# A helical minibinder against the YqcG toxin domain

The binder covered a surface built around an exposed loop of the target and the helix that follows it, with neighbouring strands on one side and further helices on the other. This surface offered backbone groups, charged side chains and patches of nonpolar carbon. The target was the Toxin YqcG C-terminal domain-containing protein from Moraxella, and the binder had 67 residues.

Target sequence: MDVLKQEQGKAGVPNVSQPISGSQAIRQIENGQAVPVGYSRDTQGRLRDSQGRYVSNPDNPKVGDLYSRPSLRVNIKEQIMADYEKLPNGDYRHKTTRTVVKAPVDFGHAYGYEHRRLVLAAQQTGLTQAQFNDFVNSRPDYFRLENRADNQSHRYEKPGNGDLQKIIEDINKFKTQRGIK

Starting binder: DRYDERRYEFLRELIEYDEEKLRRARRREDEMNDGERLNFEDMEEDYRHARRLLRRVERRMERERRQ

Backbone model:
Amino acid sequence: MDVLKQEQGKAGVPNVSQPISGSQAIRQIENGQAVPVGYSRDTQGRLRDSQGRYVSNPDNPKVGDLYSRPSLRVNIKEQIMADYEKLPNGDYRHKTTRTVVKAPVDFGHAYGYEHRRLVLAAQQTGLTQAQFNDFVNSRPDYFRLENRADNQSHRYEKPGNGDLQKIIEDINKFKTQRGIK
Amino acid sequence: DRYDERRYEFLRELIEYDEEKLRRARRREDEMNDGERLNFEDMEEDYRHARRLLRRVERRMERERRQ
């Protein structure tokens, strides 16, 4: 059960808020719990321990996200694409803003709806991974077509980890609509 | 029908896009955590769904050519 509990019993000096292990922190966060004491997030939403080191998922050594990134489903991709027209040269033009996006394209997060912000809002509202996937796939307005090189460079992302209020409100509405406590 | 032709081409492009993502994910399948596994399974199911949609559009276009 608990190697950490054995350590608590020694010397008679209680450790009232000793940080849990990185593995436990990741599992709790993946289950929708708050970021545990002793852990923090960087500007991209990645988890760091009290020494500032990245906390990697023990089952996946990539730099840790609190939630695994959802795949977009065909229905949301069609909804996103409905705002664009394909040009003869293969590029896409947004029907309303008339902005041209050069191919090849990805489905990128819209400004202010970056994955790290979605993750932080989902964590604060207690979504499971499956609920997070369903939520993200209910929000075509959180995405846009983006040139692949621009998407991979993160050039057009909103800086910082704040400005979560709209996303939290959207998640809470989603939870109510789906009967999630 | 012009709508069906555009949707057909769109679905084909989406399916090709997703096939590359699935190939990459399969190379890592043994290393996935529970969340990544769930998301991979969701992507596989959606891929099968997308192929069913494509077949439906194909059948509709075939019926229209026969009229």
């Amino acid at each position: 059960m608990d190697v950490l509990k054995q350590e608590q019993g020694k010397a008679g000096v209680p450790n009232v808020s000793q940080p849990i292990s990185g593995s436990q922190a990741i599992r709790q966060i993946e289950n929708g719990q708050a970021v545990p004491v002793g852990y923090s997030r960087d500007t991209q939403g990645r988890l760091r321990d009290s020494q500032g080191r990245y906390v990697s998922n023990p089952d996946n050594p990539k730099v840790g996200d609190l939630y695994s990134r959802p795949s977009l489903r065909v229905n949301i991709k069609e909804q996103i694409m409905a705002d664009y027209e394909k040009l003869p040269n293969g590029d896409y033009r947004h029907k309303t803003t008339r902005t041209v996006v050069k191919a090849p394209v990805d489905f990128g997060h819209a400004y202010g709806y970056e994955h790290r912000r979605l993750v932080l809002a989902a964590q604060q509202t207690g979504l499971t991974q499956a609920q997070f996937n369903d939520f993200v796939n209910s929000r075509p307005d959180y995405f846009r077509l983006e040139n692949r090189a621009d998407n991979q460079s993160h050039r057009y992302e909103k800086p910082g980890n704040g400005d979560l209020q709209k996303i939290i409100e959207d998640i809470n509405k989603f939870k109510t609509q789906r009967g999630i406590k | 029908d012009r709508y069906d032709e555009r949707r057909y081409e769109f679905l084909r492009e989406l399916i090709e896009y997703d096939e590359e993502k699935l190939r990459r994910a399969r190379r890592r399948e043994d290393e996935m955590n529970d969340g990544e596994r769930l998301n991979f399974e969701d992507m596989e199911e959606d891929y099968r769904h997308a192929r069913r949609l494509l077949r439906r559009v194909e059948r509709r276009m075939e019926r229209e050519r026969r009229q």

The binder's first helix lay against the target's Lys77, Glu78, Met81 and nearby strands, while its second followed the target from Ser68 to Val74. All structures and binding outcomes here were predicted by computation, and none was measured. Each variant was compared with its parent, the best design up to that point.

## The second helix near Arg73 and Val74

The mutation D46E was expected to reduce affinity sharply. The binder's Asp46 had packed against the target's Arg73 and Val74 and hydrogen-bonded to the Val74 backbone. Glutamate kept that bond and the Arg73 contact, but neither it nor the binder's Ala50 packed against Val74. With the charge unchanged, the extra methylene was the likely difficulty.

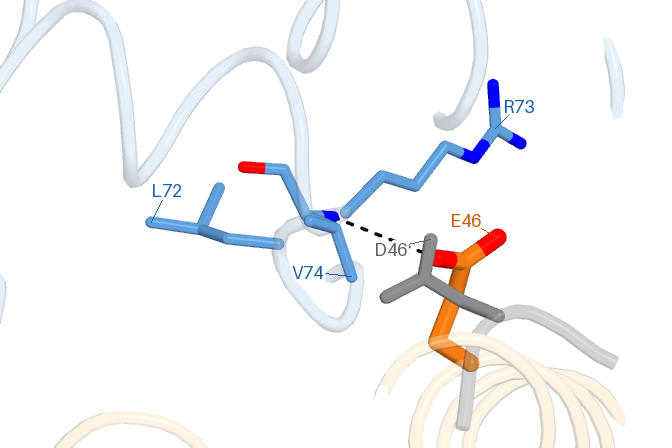
D46E beside target Arg73 and Val74, with the old side chain gray, the new one orange and target residues blue. Each close-up shows one of several predicted models, with close polar atoms joined by dashes; the text counts only contacts that most of the models share.

A50T, one turn along the helix, was predicted to be beneficial and became the parent. Alanine had rested against the target's Val74, whereas threonine only grazed it in this model. Elsewhere, the binder's Asp42 gained a hydrogen bond to the target's Asn133, and its Leu38 left the target's Ala130. Threonine offers a valine more surface than alanine does, but the contacts gave no clear reason for the gain.

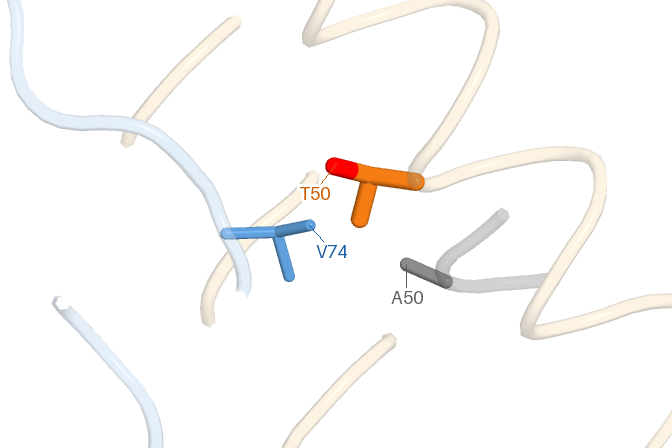
A50T next to target Val74.

The charge reversal D42K was predicted to be strongly deleterious. The binder's Asp42 had formed a salt bridge with the target's Arg73, besides its bond to Asn133. With lysine, no reliable binding arrangement emerged, plausibly because one positive charge would have faced another.

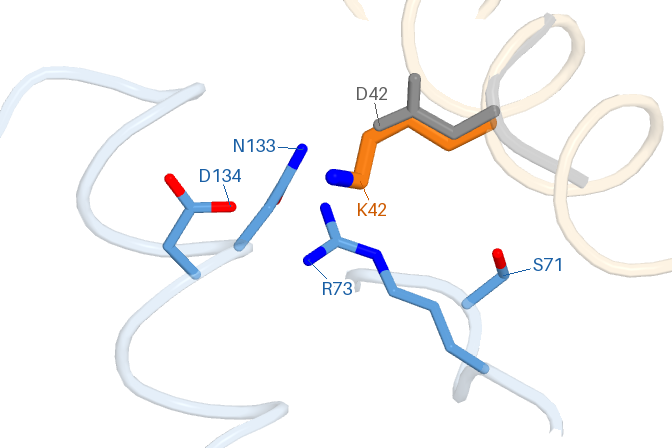
D42K overlaid on the parent's pose, near target Arg73 and Asn133.

D46Q was expected to lower affinity greatly. Glutamine still lay against the target's Arg73 but missed the Val74 backbone, and the binder's Asp42 lost its bond to Asn133. A longer, neutral side chain apparently stood in poorly for aspartate.

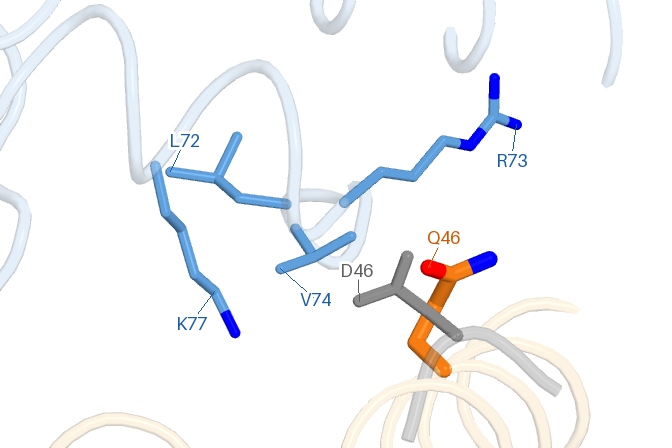
D46Q with target Arg73, Val74 and Lys77.

On the Thr50 parent, D46E was again predicted to be highly deleterious. Glutamate preserved aspartate's contacts with the target's Arg73 and Val74 backbone, although the binder's Asp42 let go of Asn133. Keeping both the charge and the backbone bond was not enough, which again suggested a limit on length.

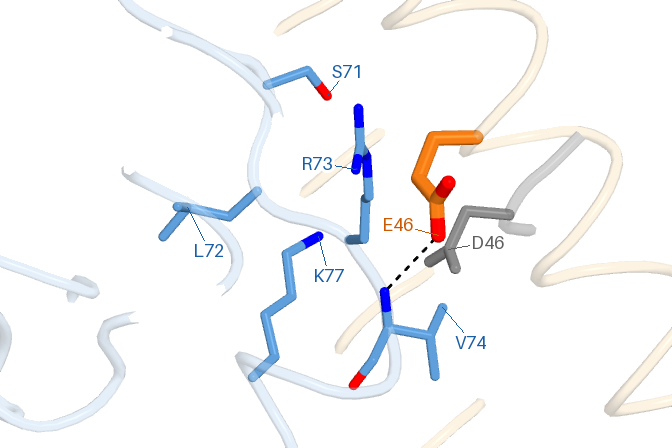
D46E in the Thr50 background, beside target Ser71 through Val74.

## The Phe107 patch and the Ser68 loop

In the first helix, L14Y was expected to reduce affinity substantially. Tyrosine packed against the target's Lys77 and Phe107, as leucine had. However, the binder's Glu13 lost its salt bridge to Lys86 and its hydrogen bond to Tyr92, and the binder's Tyr17 came off Phe107. The bulky ring probably pushed its neighbours away from their partners.

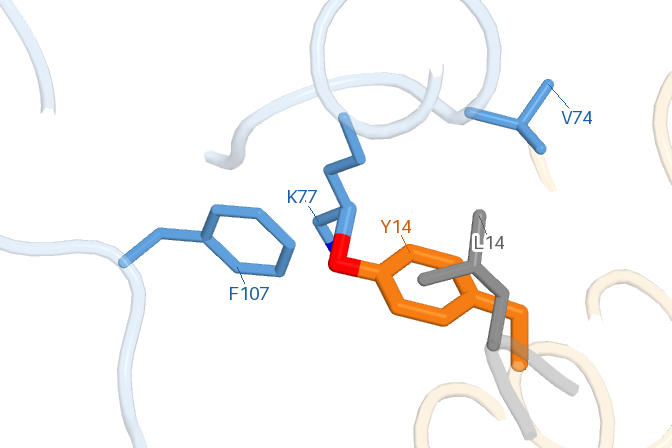
L14Y with target Val74, Lys77 and Phe107.

E36Q was predicted to be neutral, so the parent was kept. Glutamate and glutamine both hydrogen-bonded to the target's Ser68 through the binder's backbone. Such a bond can survive a change of side chain, which probably made the charge dispensable.

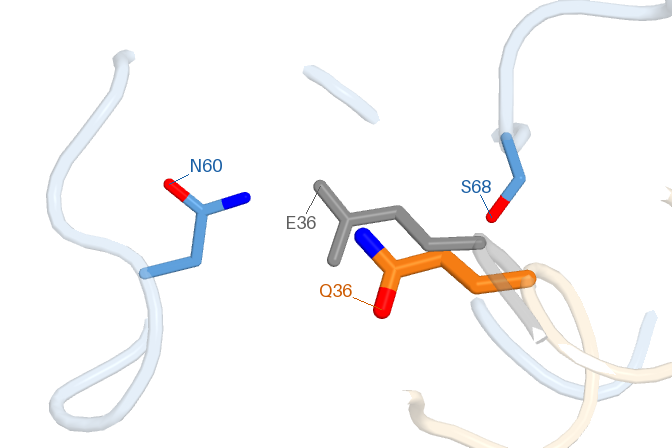
E36Q near target Asn60 and Ser68.

## The second helix along Ser71 and Arg73

For D46H, the predicted effect was deleterious. Histidine stayed against the target's Arg73 but traded the Val74 backbone bond for bonds to Ser71 and the Leu72 backbone. The binder shifted, its Glu36 and Asn39 both released Ser68, and Asn39 also lost Asn133. The ring seemed to find new partners at the expense of those farther along the helix.

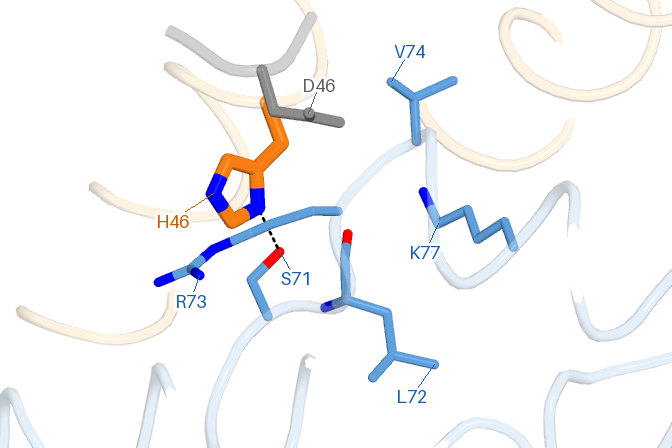
D46H beside target Ser71, Leu72 and Arg73.

Removing a side chain with D42G was expected to reduce affinity. Glycine had no means of reaching the target's Arg73 or Asn133 and merely brushed Ser71. The binder moved, and its Asn39 lost bonds to Asn133 and the Ser68 backbone. Together with the lysine variant, this suggested that the negative charge helped anchor the helix, although glycine also tends to destabilize helices.

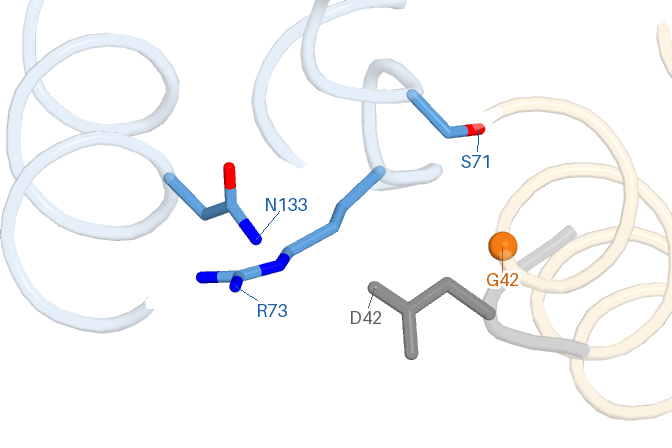
D42G with target Ser71, Arg73 and Asn133.

D46I brought a large predicted loss of affinity. Isoleucine packed against the target's Ser71 and Arg73, but its hydrocarbon side chain could not bond to the Val74 backbone. In the altered pose, the binder's Met43 left Ser71 and its Asp42 left Asn133. Nonpolar packing appeared to be a poor replacement for a small polar anchor.

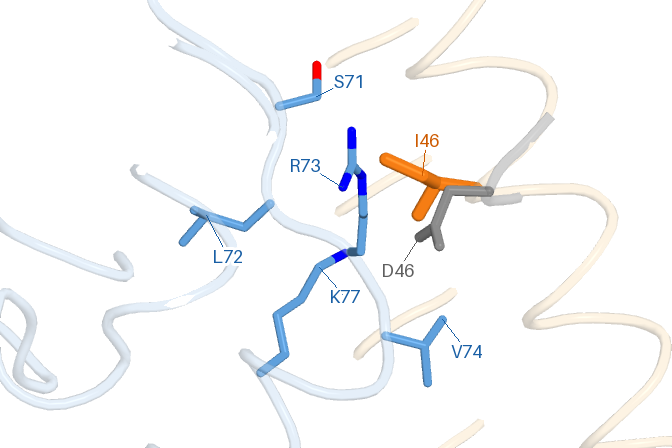
D46I alongside target Ser71, Arg73 and Val74.

The aromatic mutation D46Y was predicted to be deleterious, though less so than isoleucine. Tyrosine spread across the target's Ser71, Leu72 and Arg73 and hydrogen-bonded to Arg73, giving up the Val74 backbone. The binder shifted, and its Asn39 gained a backbone bond to Ser71, while the Glu36–Ser68, Asp42–Asn133 and Met43–Ser71 contacts between binder and target disappeared. As with histidine, new polar contacts may have offset part of the cost of a larger side chain.

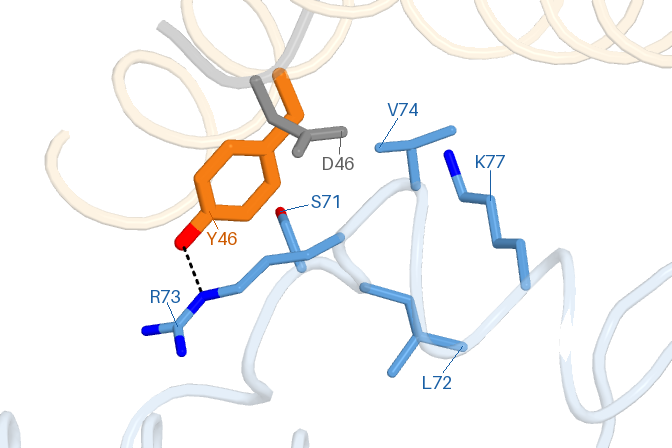
D46Y with target Ser71, Leu72 and Arg73.

## Charge pairs on the first helix

R7L was expected to weaken binding. The binder's Arg7 had formed a salt bridge with the target's Glu78, whereas leucine found no lasting partner. The distant bond from the binder's Asp42 to Asn133 also lapsed, but the missing charge pair was the most direct explanation.

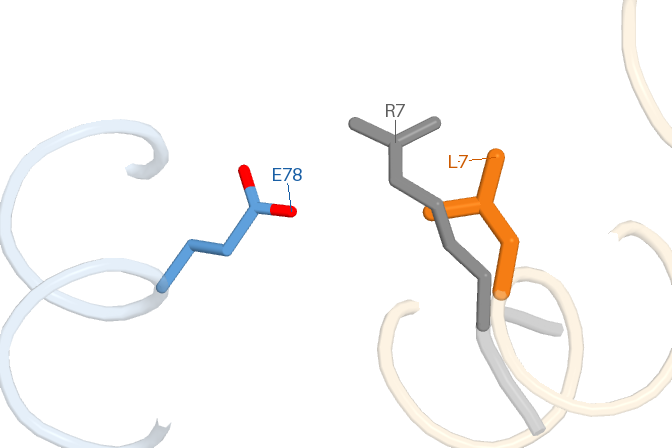
R7L opposite target Glu78.

With D18Y, the prediction was severely deleterious. The binder's Asp18 had paired with the target's Lys77, and the tyrosine variant could not be placed on the target with confidence. Lost charge, added bulk or both could have been responsible.

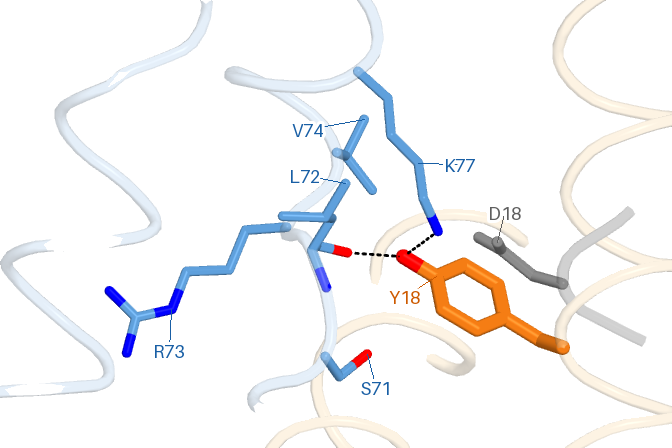
D18Y near target Val74 and Lys77.

## The start of the second helix and the preceding loop

N39W was predicted to reduce affinity. The binder's Asn39 had linked the backbone of the target's Ser68 and Arg69 to Asn133 through hydrogen bonds. Tryptophan simply lay against Ser71 in a shifted pose. The binder's Asp46 gained a bond to Ser71, but its Glu36, Asp42 and Met43 lost Ser68, Asn133 and Ser71, respectively. A small amide, able to both donate and accept hydrogen bonds, seemed better suited to this gap.

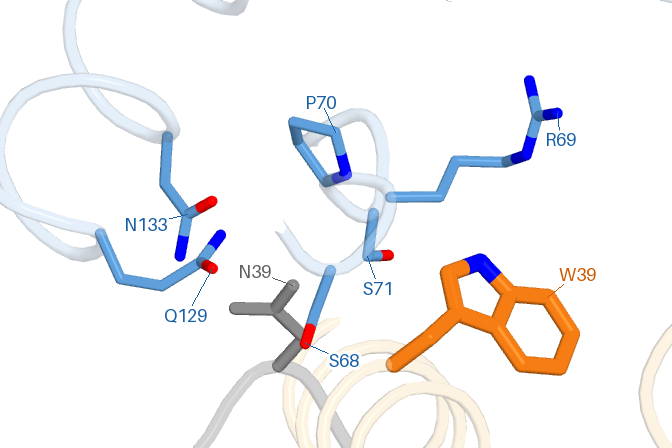
N39W among target Ser68, Arg69, Ser71 and Asn133.

In the binder's loop, N33L was predicted to be deleterious. Asparagine had made only glancing contact with the target's Ser68, while leucine packed against Arg48 and Gly52. The binder moved, its Leu38 regained Ala130, and its Asp42 lost Asn133. The new packing may have drawn it out of a better position, though the contacts did not settle this.

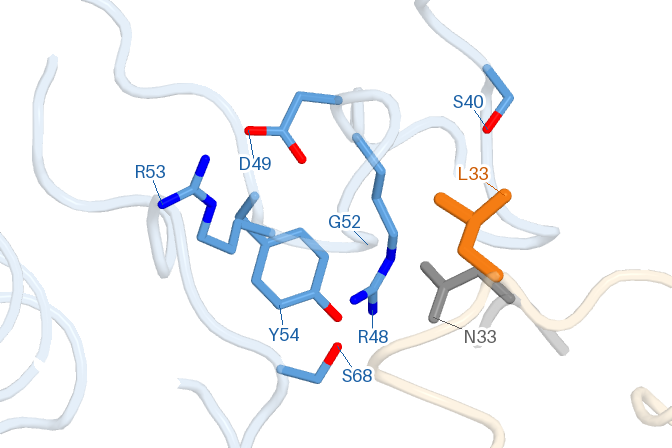
N33L near target Arg48, Gly52 and Ser68.

## Packing and hydrogen bonds along both helices

F10L was expected to enhance affinity and was carried forward alongside A50T. Leucine packed against the target's Glu78 and Met81, just as phenylalanine had. The smaller, more flexible side chain may have fitted more comfortably, although no new contact accounted for the gain. The binder's Asp42 lost its bond to Asn133 here too, so that bond was unlikely to explain the earlier losses by itself.

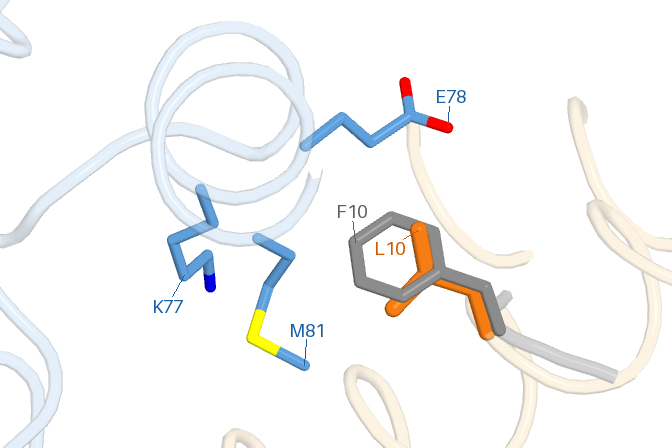
F10L with target Lys77, Glu78 and Met81.

On this new parent, D46Q was once more predicted to be strongly deleterious. This time glutamine kept both the packing against the target's Arg73 and the bond to the Val74 backbone. The contacts therefore left the loss unexplained, but it fitted a preference for aspartate's short reach.

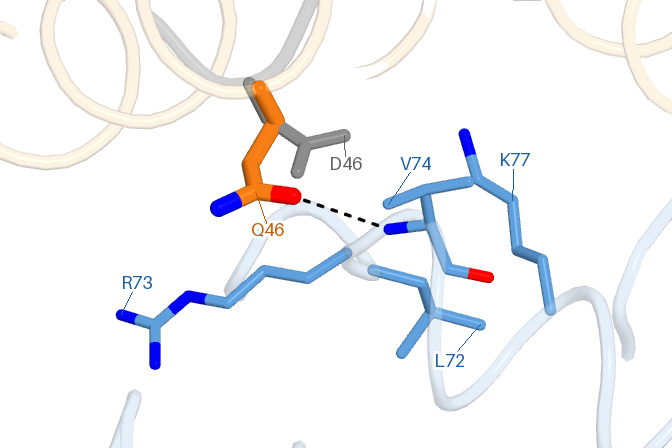
D46Q in the Leu10 background, beside target Arg73 and Val74.

L38P was predicted to be neutral and was not adopted. Leucine had only skimmed the target's Gln129 and Asn133, whereas proline made a backbone hydrogen bond to the target's Arg46 in a changed pose. The binder's Tyr17 gained a bond to the Phe107 backbone, and its Arg24 and Asp34 packed against Arg148 and Arg46, respectively. Meanwhile, its Glu36 and Asn39 lost their hold on the Ser68–Arg69 stretch. Gains and losses apparently balanced.

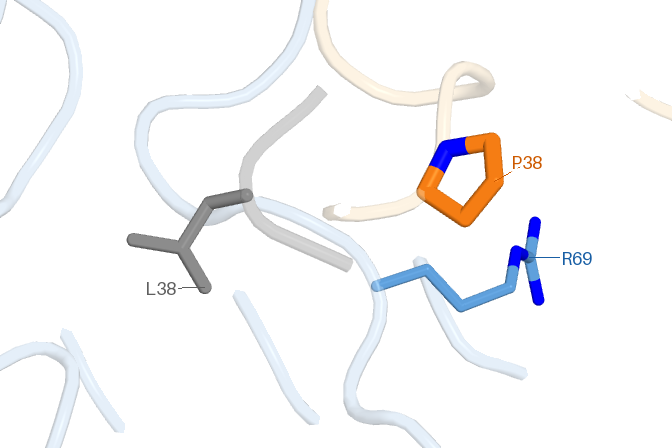
L38P near target Arg69, with the parent binder overlaid on the new pose.

## The interface as a whole

The best design carried F10L and A50T. It was expected to bind far better than the starting design, and its interface was modelled with confidence. In that model the binder's Thr50 and Leu53 both packed against the target's Val74.

Final binder: DRYDERRYELLRELIEYDEEKLRRARRREDEMNDGERLNFEDMEEDYRHTRRLLRRVERRMERERRQ

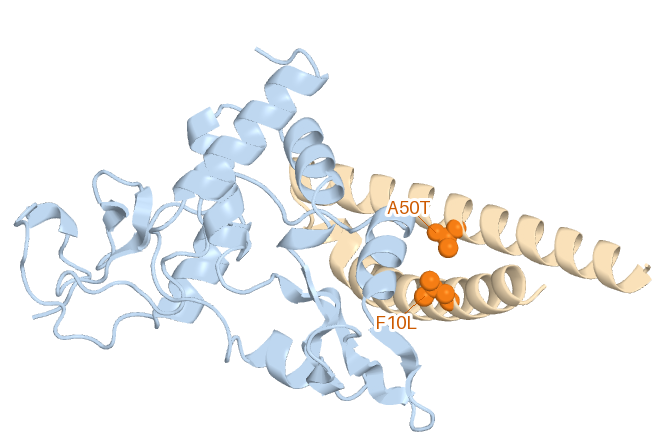
The final complex, with the target pale blue, the binder pale orange and the mutated side chains as orange spheres.

On the binder's first helix, the predictions favored Arg7 opposite the target's Glu78 and Asp18 opposite Lys77. They preferred leucine to the aromatic residues tested at position 10, against Met81, and at position 14, against Lys77 and Phe107. The binder's Glu13 and Tyr17 extended the interface to Lys86, Tyr92 and Phe107, but were never mutated.

On the second helix, the predictions favored small polar side chains: Asn39 for the target's loop backbone, Asp42 for Arg73, Asp46 for the Val74 backbone and Thr50 beside Val74. Positions 36 and 38 each tolerated the one change tried. The predictions argued against breaking the charge pairs, putting leucine at loop position 33, adding bulk at 14, 18 or 39, and replacing Asp46 with anything larger, even glutamate.